The starting design was a 65-residue minibinder that lay against a CoA-binding domain-containing protein from Fungi incertae sedis, using mainly its first two helices.

Target: MASQTALLIREFFSSAEQKFAVVGASADRKKFGNLVLRWYQANGYPAVIAVNPKETTIESLPSVANLSSLPGKPSDYHVSIITPPTITQSVLEEAHKNGIRRVWLQPGAESPAALEYANSNGIKIIAGGPCVLENGIPSAQL

Starting design: QPPTFSPNMTRVDAIRLFFFLDQNADISEELVQAIANFIKKGKPSDRAEFLRLLKENYEEYLAQQ

The predicted pose of the binder on its target:
Amino acid sequence: MASQTALLIREFFSSAEQKFAVVGASADRKKFGNLVLRWYQANGYPAVIAVNPKETTIESLPSVANLSSLPGKPSDYHVSIITPPTITQSVLEEAHKNGIRRVWLQPGAESPAALEYANSNGIKIIAGGPCVLENGIPSAQL
Amino acid sequence: QPPTFSPNMTRVDAIRLFFFLDQNADISEELVQAIANFIKKGKPSDRAEFLRLLKENYEEYLAQQ
Repeated sequence: MASQTALLIREFFSSAEQKFAVVGASADRKKFGNLVLRWYQANGYPAVIAVNPKETTIESLPSVANLSSLPGKPSDYHVSIITPPTITQSVLEEAHKNGIRRVWLQPGAESPAALEYANSNGIKIIAGGPCVLENGIPSAQL
Repeated sequence: QPPTFSPNMTRVDAIRLFFFLDQNADISEELVQAIANFIKKGKPSDRAEFLRLLKENYEEYLAQQ
């Protein structure tokens, strides 16, 4: 029987057509936020959108200032979050406001308040250890 | 509060310490390559190399506080 975490990960990647965004994306290739963004590119999700208000493009991908600026319907996105724990709560509040239902907190982005917020507002959250670089599902394997 | 370095730290805590350093310090290019190798379920030597570099970068961060 698959674990709850394994099921959440499978549902995060639901299909090759699923839209993804990365909050905390970075233009600096030595930053974790760049590694995660490039993981999506390399693993069959080339339409991934960076969320970084200081950039218009990162790794030749569009970068938007916030979740409400995502192209199309923001609620269609599943979101990887790579932020200091002190601001993760406000990112989840923004996600909820935009109808985003599935998020992945990279290790180190978690806080008890963020986890409680997600649970209280029906956001399906991957947290507590899984890392997209290790546990992400390439689209070829869907 | 980030985990402190320990040679016996769990995989999750090591990644959390890396993420903390990523946000708060200029980490070395070697450490970035080492975490990539470690995450790909590398050999015990990949873990040892990642932890060696993690320790070095953590100690440099502490020395600058």

Binder helix 1 ran from target Glu134, past the loop bearing Pro107, to Lys31 and Phe32. Helix 2 met target Lys30, Leu35, Leu133 and Glu134. All structures and effects on binding described here were computed, not measured. Each mutant was compared with the template, the best design up to that point, and substitutions always refer to the binder.

With p.Glu29Gln, computed binding went down. The helix 2 glutamine still lay against target Lys30, but helix 1 lost contacts with target Ile82, Pro107 and Gly129. Removing a negative charge beside the lysine may have cost some attraction.

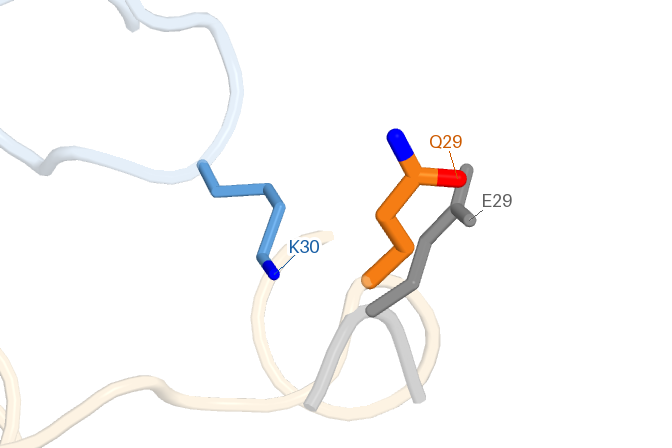
Close-up of p.Glu29Gln and target Lys30, with the old side chain gray, the new one orange and target residues blue. The close-ups each come from a single predicted structure, whose polar contacts are dashed; a bond that most other predictions lack is treated as absent in the text.

The mutant p.Arg16His+p.Ala25Glu was a poorer predicted binder and could not be placed reliably on the target. Binder Arg16 had rested on target Pro107 and paired with Glu110, while the loop residue Ala25 had only grazed target Lys31. A shorter, mostly neutral histidine would probably forfeit the salt bridge, although neither substitution was tested alone.

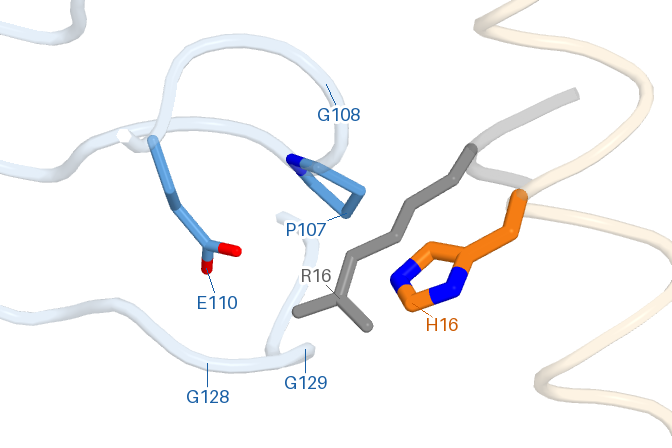
Position 16 in p.Arg16His, with target Pro107, Gly108 and Glu110.

Predicted affinity decreased with p.Phe19Asn+p.Glu29Leu. In helix 1, Phe19 had covered target Phe32, Ile82, Thr83, Gly108 and Ala109. Asparagine retained only Phe32 and added a hydrogen bond to the target's Pro107 backbone. Binder Leu29 still touched target Lys30, so either lost ring packing or lost charge could have been responsible.

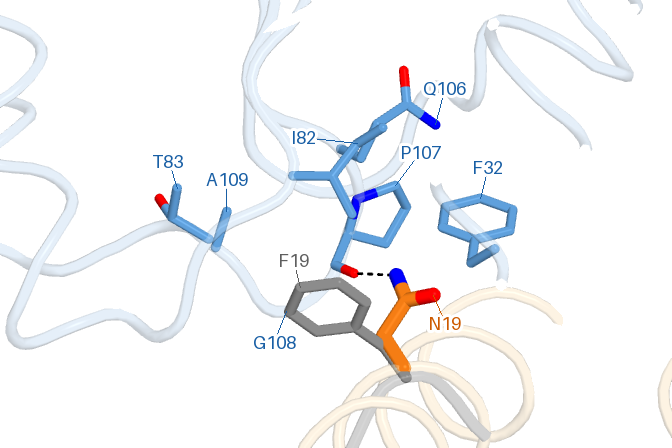
The p.Phe19Asn substitution amid target Phe32, Ile82 and Pro107.

For p.Phe19Ile+p.Ile27Trp, the modelled interface deteriorated. Isoleucine reached only target Phe32 and Pro107. In the binder's loop, Trp27 turned a glancing contact with target Lys30 into packing and a backbone hydrogen bond, and binder Arg16 bonded to the target's Gly128 backbone. These gains perhaps could not offset the missing ring.

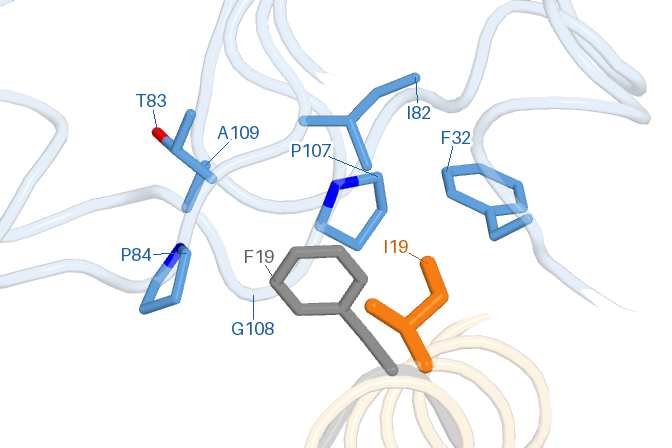
Target Phe32, Ile82 and Pro107 around p.Phe19Ile.

With p.Ala36Leu, predicted binding was stronger. The helix 2 alanine had made no consistent contact, whereas leucine reached target Leu35, plausibly burying more nonpolar surface. The backbone of binder Ile27 also gained a hydrogen bond to target Lys30. This mutant became the template.

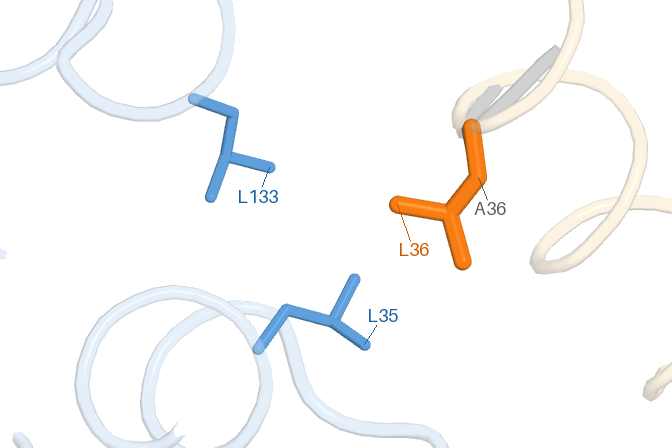
The p.Ala36Leu substitution beside target Leu35 and Leu133.

Computed binding went down sharply with p.Gln23Glu. Both the old and new helix 1 side chains rested on target Pro84, so the contacts did not explain the loss. A charge may be costly to shield from water beside this nonpolar ring.

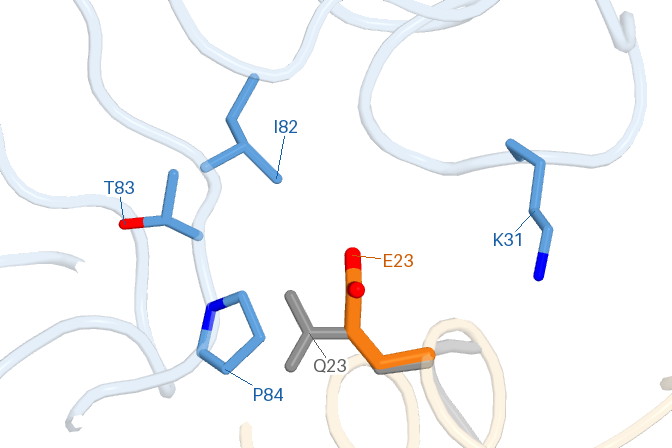
Close-up of p.Gln23Glu near target Ile82 and Pro84.

Predicted affinity was essentially unchanged by p.Ile27Gln, which was not retained. The loop residue bonded to target Lys30 through its own backbone in both cases, an interaction that any of several side chains could presumably support.

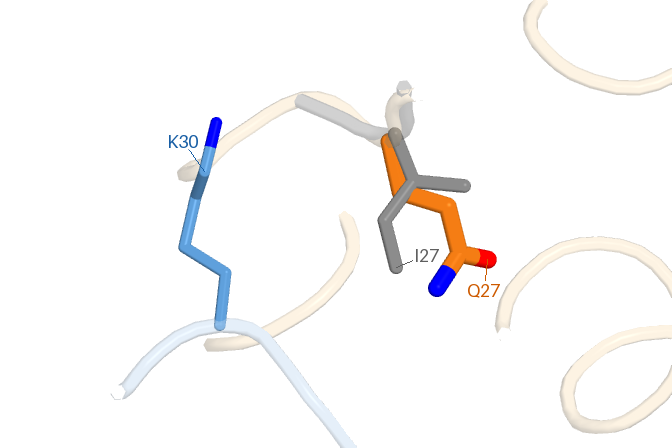
Target Lys30 next to p.Ile27Gln.

The modelled interface improved with p.Asp22Ser, which entered the template. In helix 1, aspartate had packed and hydrogen-bonded at target Lys31 and Phe32, whereas serine only brushed this region. Binder Gln23 lost target Pro84, but binder Ile15, Arg16 and Phe18 gained target Phe32, Gly108 and Leu35, respectively. The smaller residue may have let the helix settle more closely.

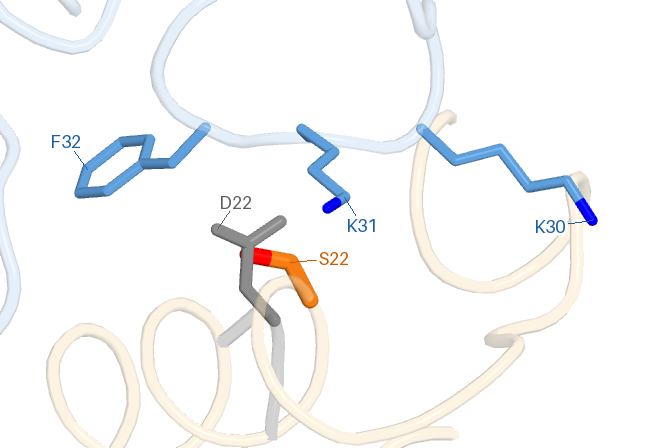
The p.Asp22Ser substitution facing target Lys30, Lys31 and Phe32.

The mutant p.Phe18Trp+p.Ile35Glu was a much poorer predicted binder. Tryptophan in helix 1 kept the phenylalanine's contacts with target Phe32 and Leu35. In helix 2, binder Ile35 had made no lasting target contact, and its replacement skimmed target Leu35 and Leu133. Extra ring bulk or a charge near these leucines could have been the cause.

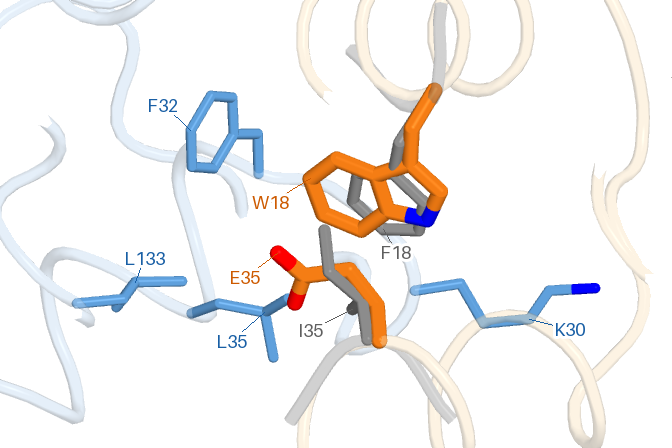
Both substitutions of p.Phe18Trp+p.Ile35Glu, with target Phe32, Leu35 and Leu133.

Predicted affinity increased with p.Phe19His+p.Ile39Val, and both substitutions were carried forward. Histidine gave up target Thr83 and Ala109 but kept Phe32, Ile82 and Gly108, and hydrogen-bonded to the Pro107 backbone. Valine in helix 2 preserved packing on target Leu133 and Glu134. Binder Ser22 now lay against target Lys31 and bonded to the Phe32 backbone, while binder Ile15 lost target Phe32. A ring that also hydrogen-bonds may have helped, but the substitutions' contributions were not separated.

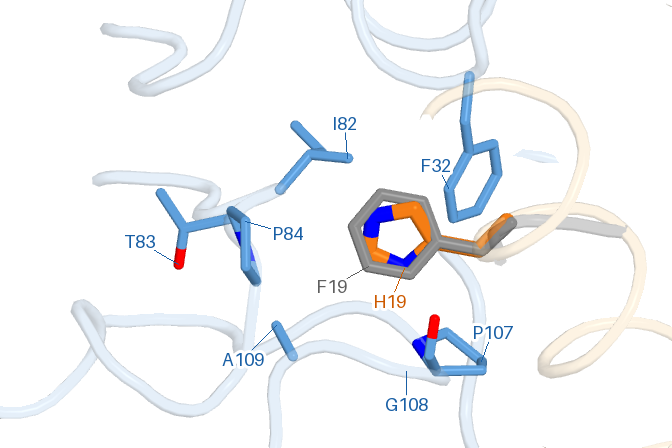
Close-up of p.Phe19His among target Phe32, Ile82, Pro107 and Gly108.

With p.Val39Lys, predicted binding was weaker. Packing on target Leu133 and Glu134 gave way to a hydrogen bond with the Leu133 backbone, and the backbone of binder Lys40 bonded to target Glu134. Nonpolar contact appeared to be worth more here than these polar links.

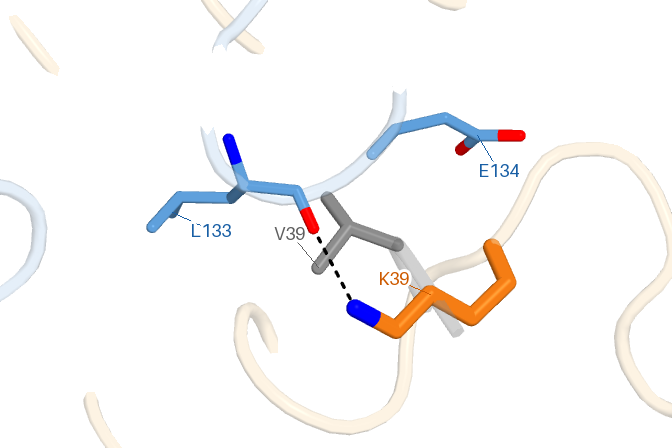
The p.Val39Lys substitution opposite target Leu133 and Glu134.

The modelled interface deteriorated severely with p.Ser22Tyr, and no trustworthy binding arrangement emerged. Serine had sat against target Lys31 and the Phe32 backbone, where there was probably too little room for an aromatic ring.

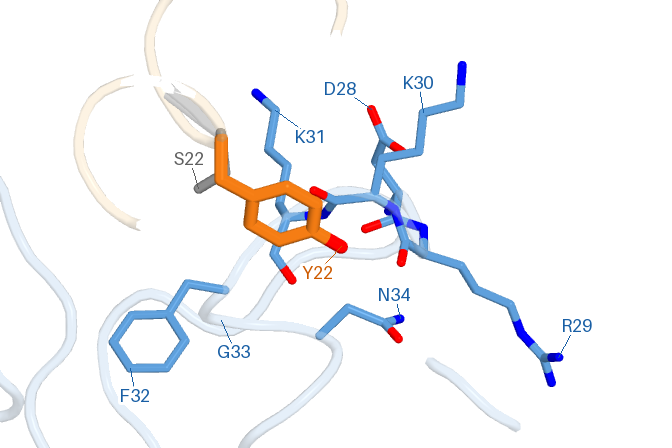
The p.Ser22Tyr mutant laid onto the template's pose, with target Lys30, Lys31 and Phe32.

For p.His19Leu, predicted affinity decreased steeply. Leucine still met target Phe32 and Ile82 but lost Gly108 and the hydrogen bond to Pro107. Together with the asparagine and isoleucine mutants, this suggested that the site prefers a flat ring that can extend to target Gly108.

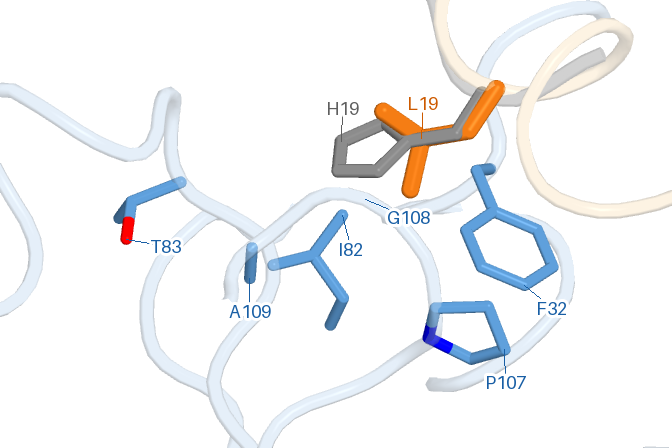
Target Phe32, Ile82, Pro107 and Gly108 surrounding p.His19Leu.

Computed binding stayed about level with p.Gln23Met, and the template was kept. Glutamine had by now only grazed target Ile82 and Pro84, whereas methionine packed on Pro84. This position seemed to accept a neutral side chain without rewarding the added contact.

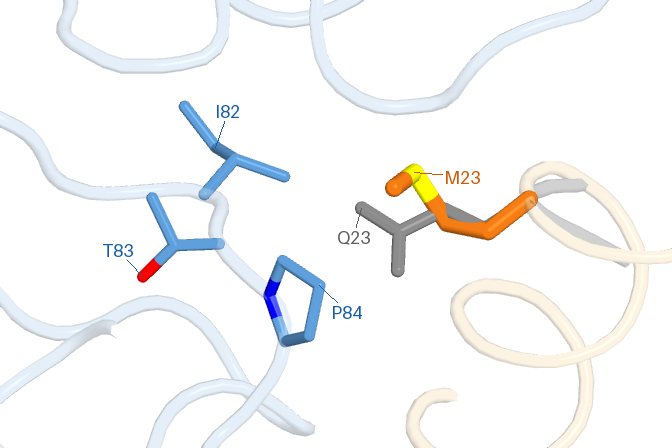
The p.Gln23Met substitution alongside target Ile82, Thr83 and Pro84.

With p.Val12Asn+p.Leu36Met, computed binding went down. Position 12 in helix 1 still touched target Gly129, and position 36 still touched target Leu35, leaving no clear explanation in the contacts. The polarity of asparagine or the flexibility of methionine may have contributed.

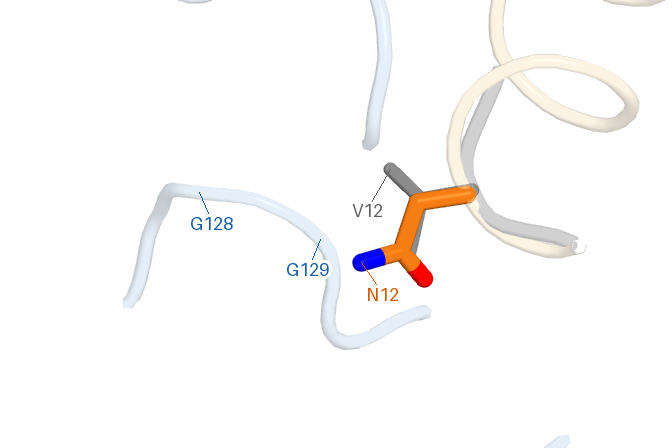
Close-up of p.Val12Asn by target Gly128 and Gly129.

Predicted binding was far weaker with p.Val12Phe+p.Arg16Pro. Phenylalanine lost the valine's packing on target Gly129 and only skimmed Gly128. Proline retained target Pro107 but lost Gly108 and the Glu110 salt bridge, and it may have distorted helix 1. Binder His19 and Ser22 gained contacts with target Pro107 and Lys31, respectively, which did not make up the difference.

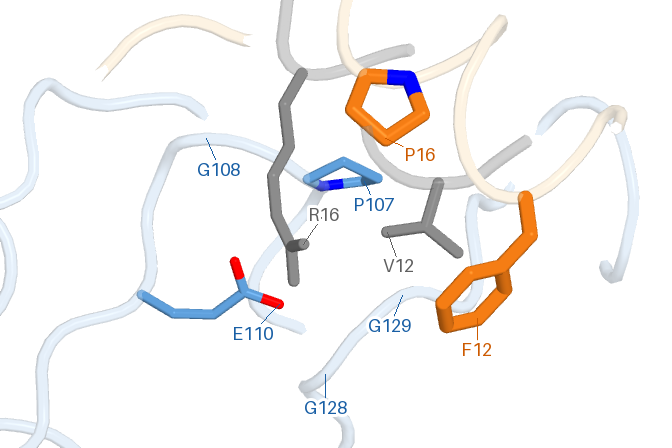
The p.Val12Phe+p.Arg16Pro pair, with target Pro107, Glu110, Gly128 and Gly129.

The substitution p.Arg11Lys made little difference to predicted affinity and was not adopted. Like arginine, the helix 1 lysine lay against target Glu134 and formed a salt bridge, suggesting that either positive side chain sufficed.

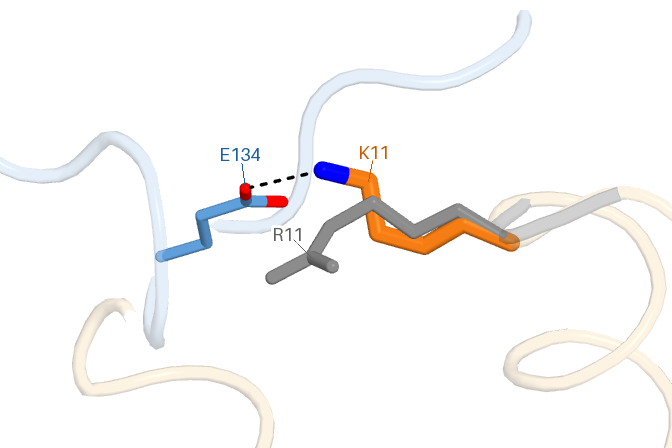
Target Glu134 and the p.Arg11Lys substitution.

The best design overall was p.Phe19His+p.Asp22Ser+p.Ala36Leu+p.Ile39Val. It was a far better predicted binder than the starting design, and its interface was modelled with confidence.

Final design: QPPTFSPNMTRVDAIRLFHFLSQNADISEELVQAILNFVKKGKPSDRAEFLRLLKENYEEYLAQQ

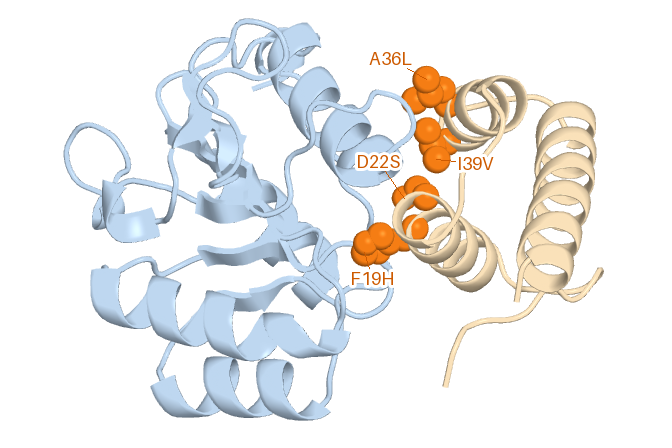
The final complex, with the target pale blue, the binder pale orange and side chains differing from the start as orange spheres.

Overall, the predictions favored a binder with a flat ring at position 19, between target Phe32, Ile82 and Gly108; the best design used histidine, which also bonded to the Pro107 backbone. They favored a small serine at 22, leucine at 36 against target Leu35, and a branched nonpolar residue at 39 against target Leu133 and Glu134. Binder Val12, Ile15, Phe18 and Val32 supplied further nonpolar packing. Charge complementarity came from arginine or lysine at 11 for target Glu134, Arg16 for target Glu110, and Asp26 and probably Glu29 for target Lys30. Binder positions 23 and 27 tolerated the neutral replacements tested singly.

The predictions disfavored a bulky ring at 22, leucine at 19, glutamate at 23, lysine at 39 and glutamine at 29. Replacing binder Val12 or Arg16, enlarging Phe18 and placing a charge at binder position 35 also appeared unfavorable, although that evidence came only from paired substitutions.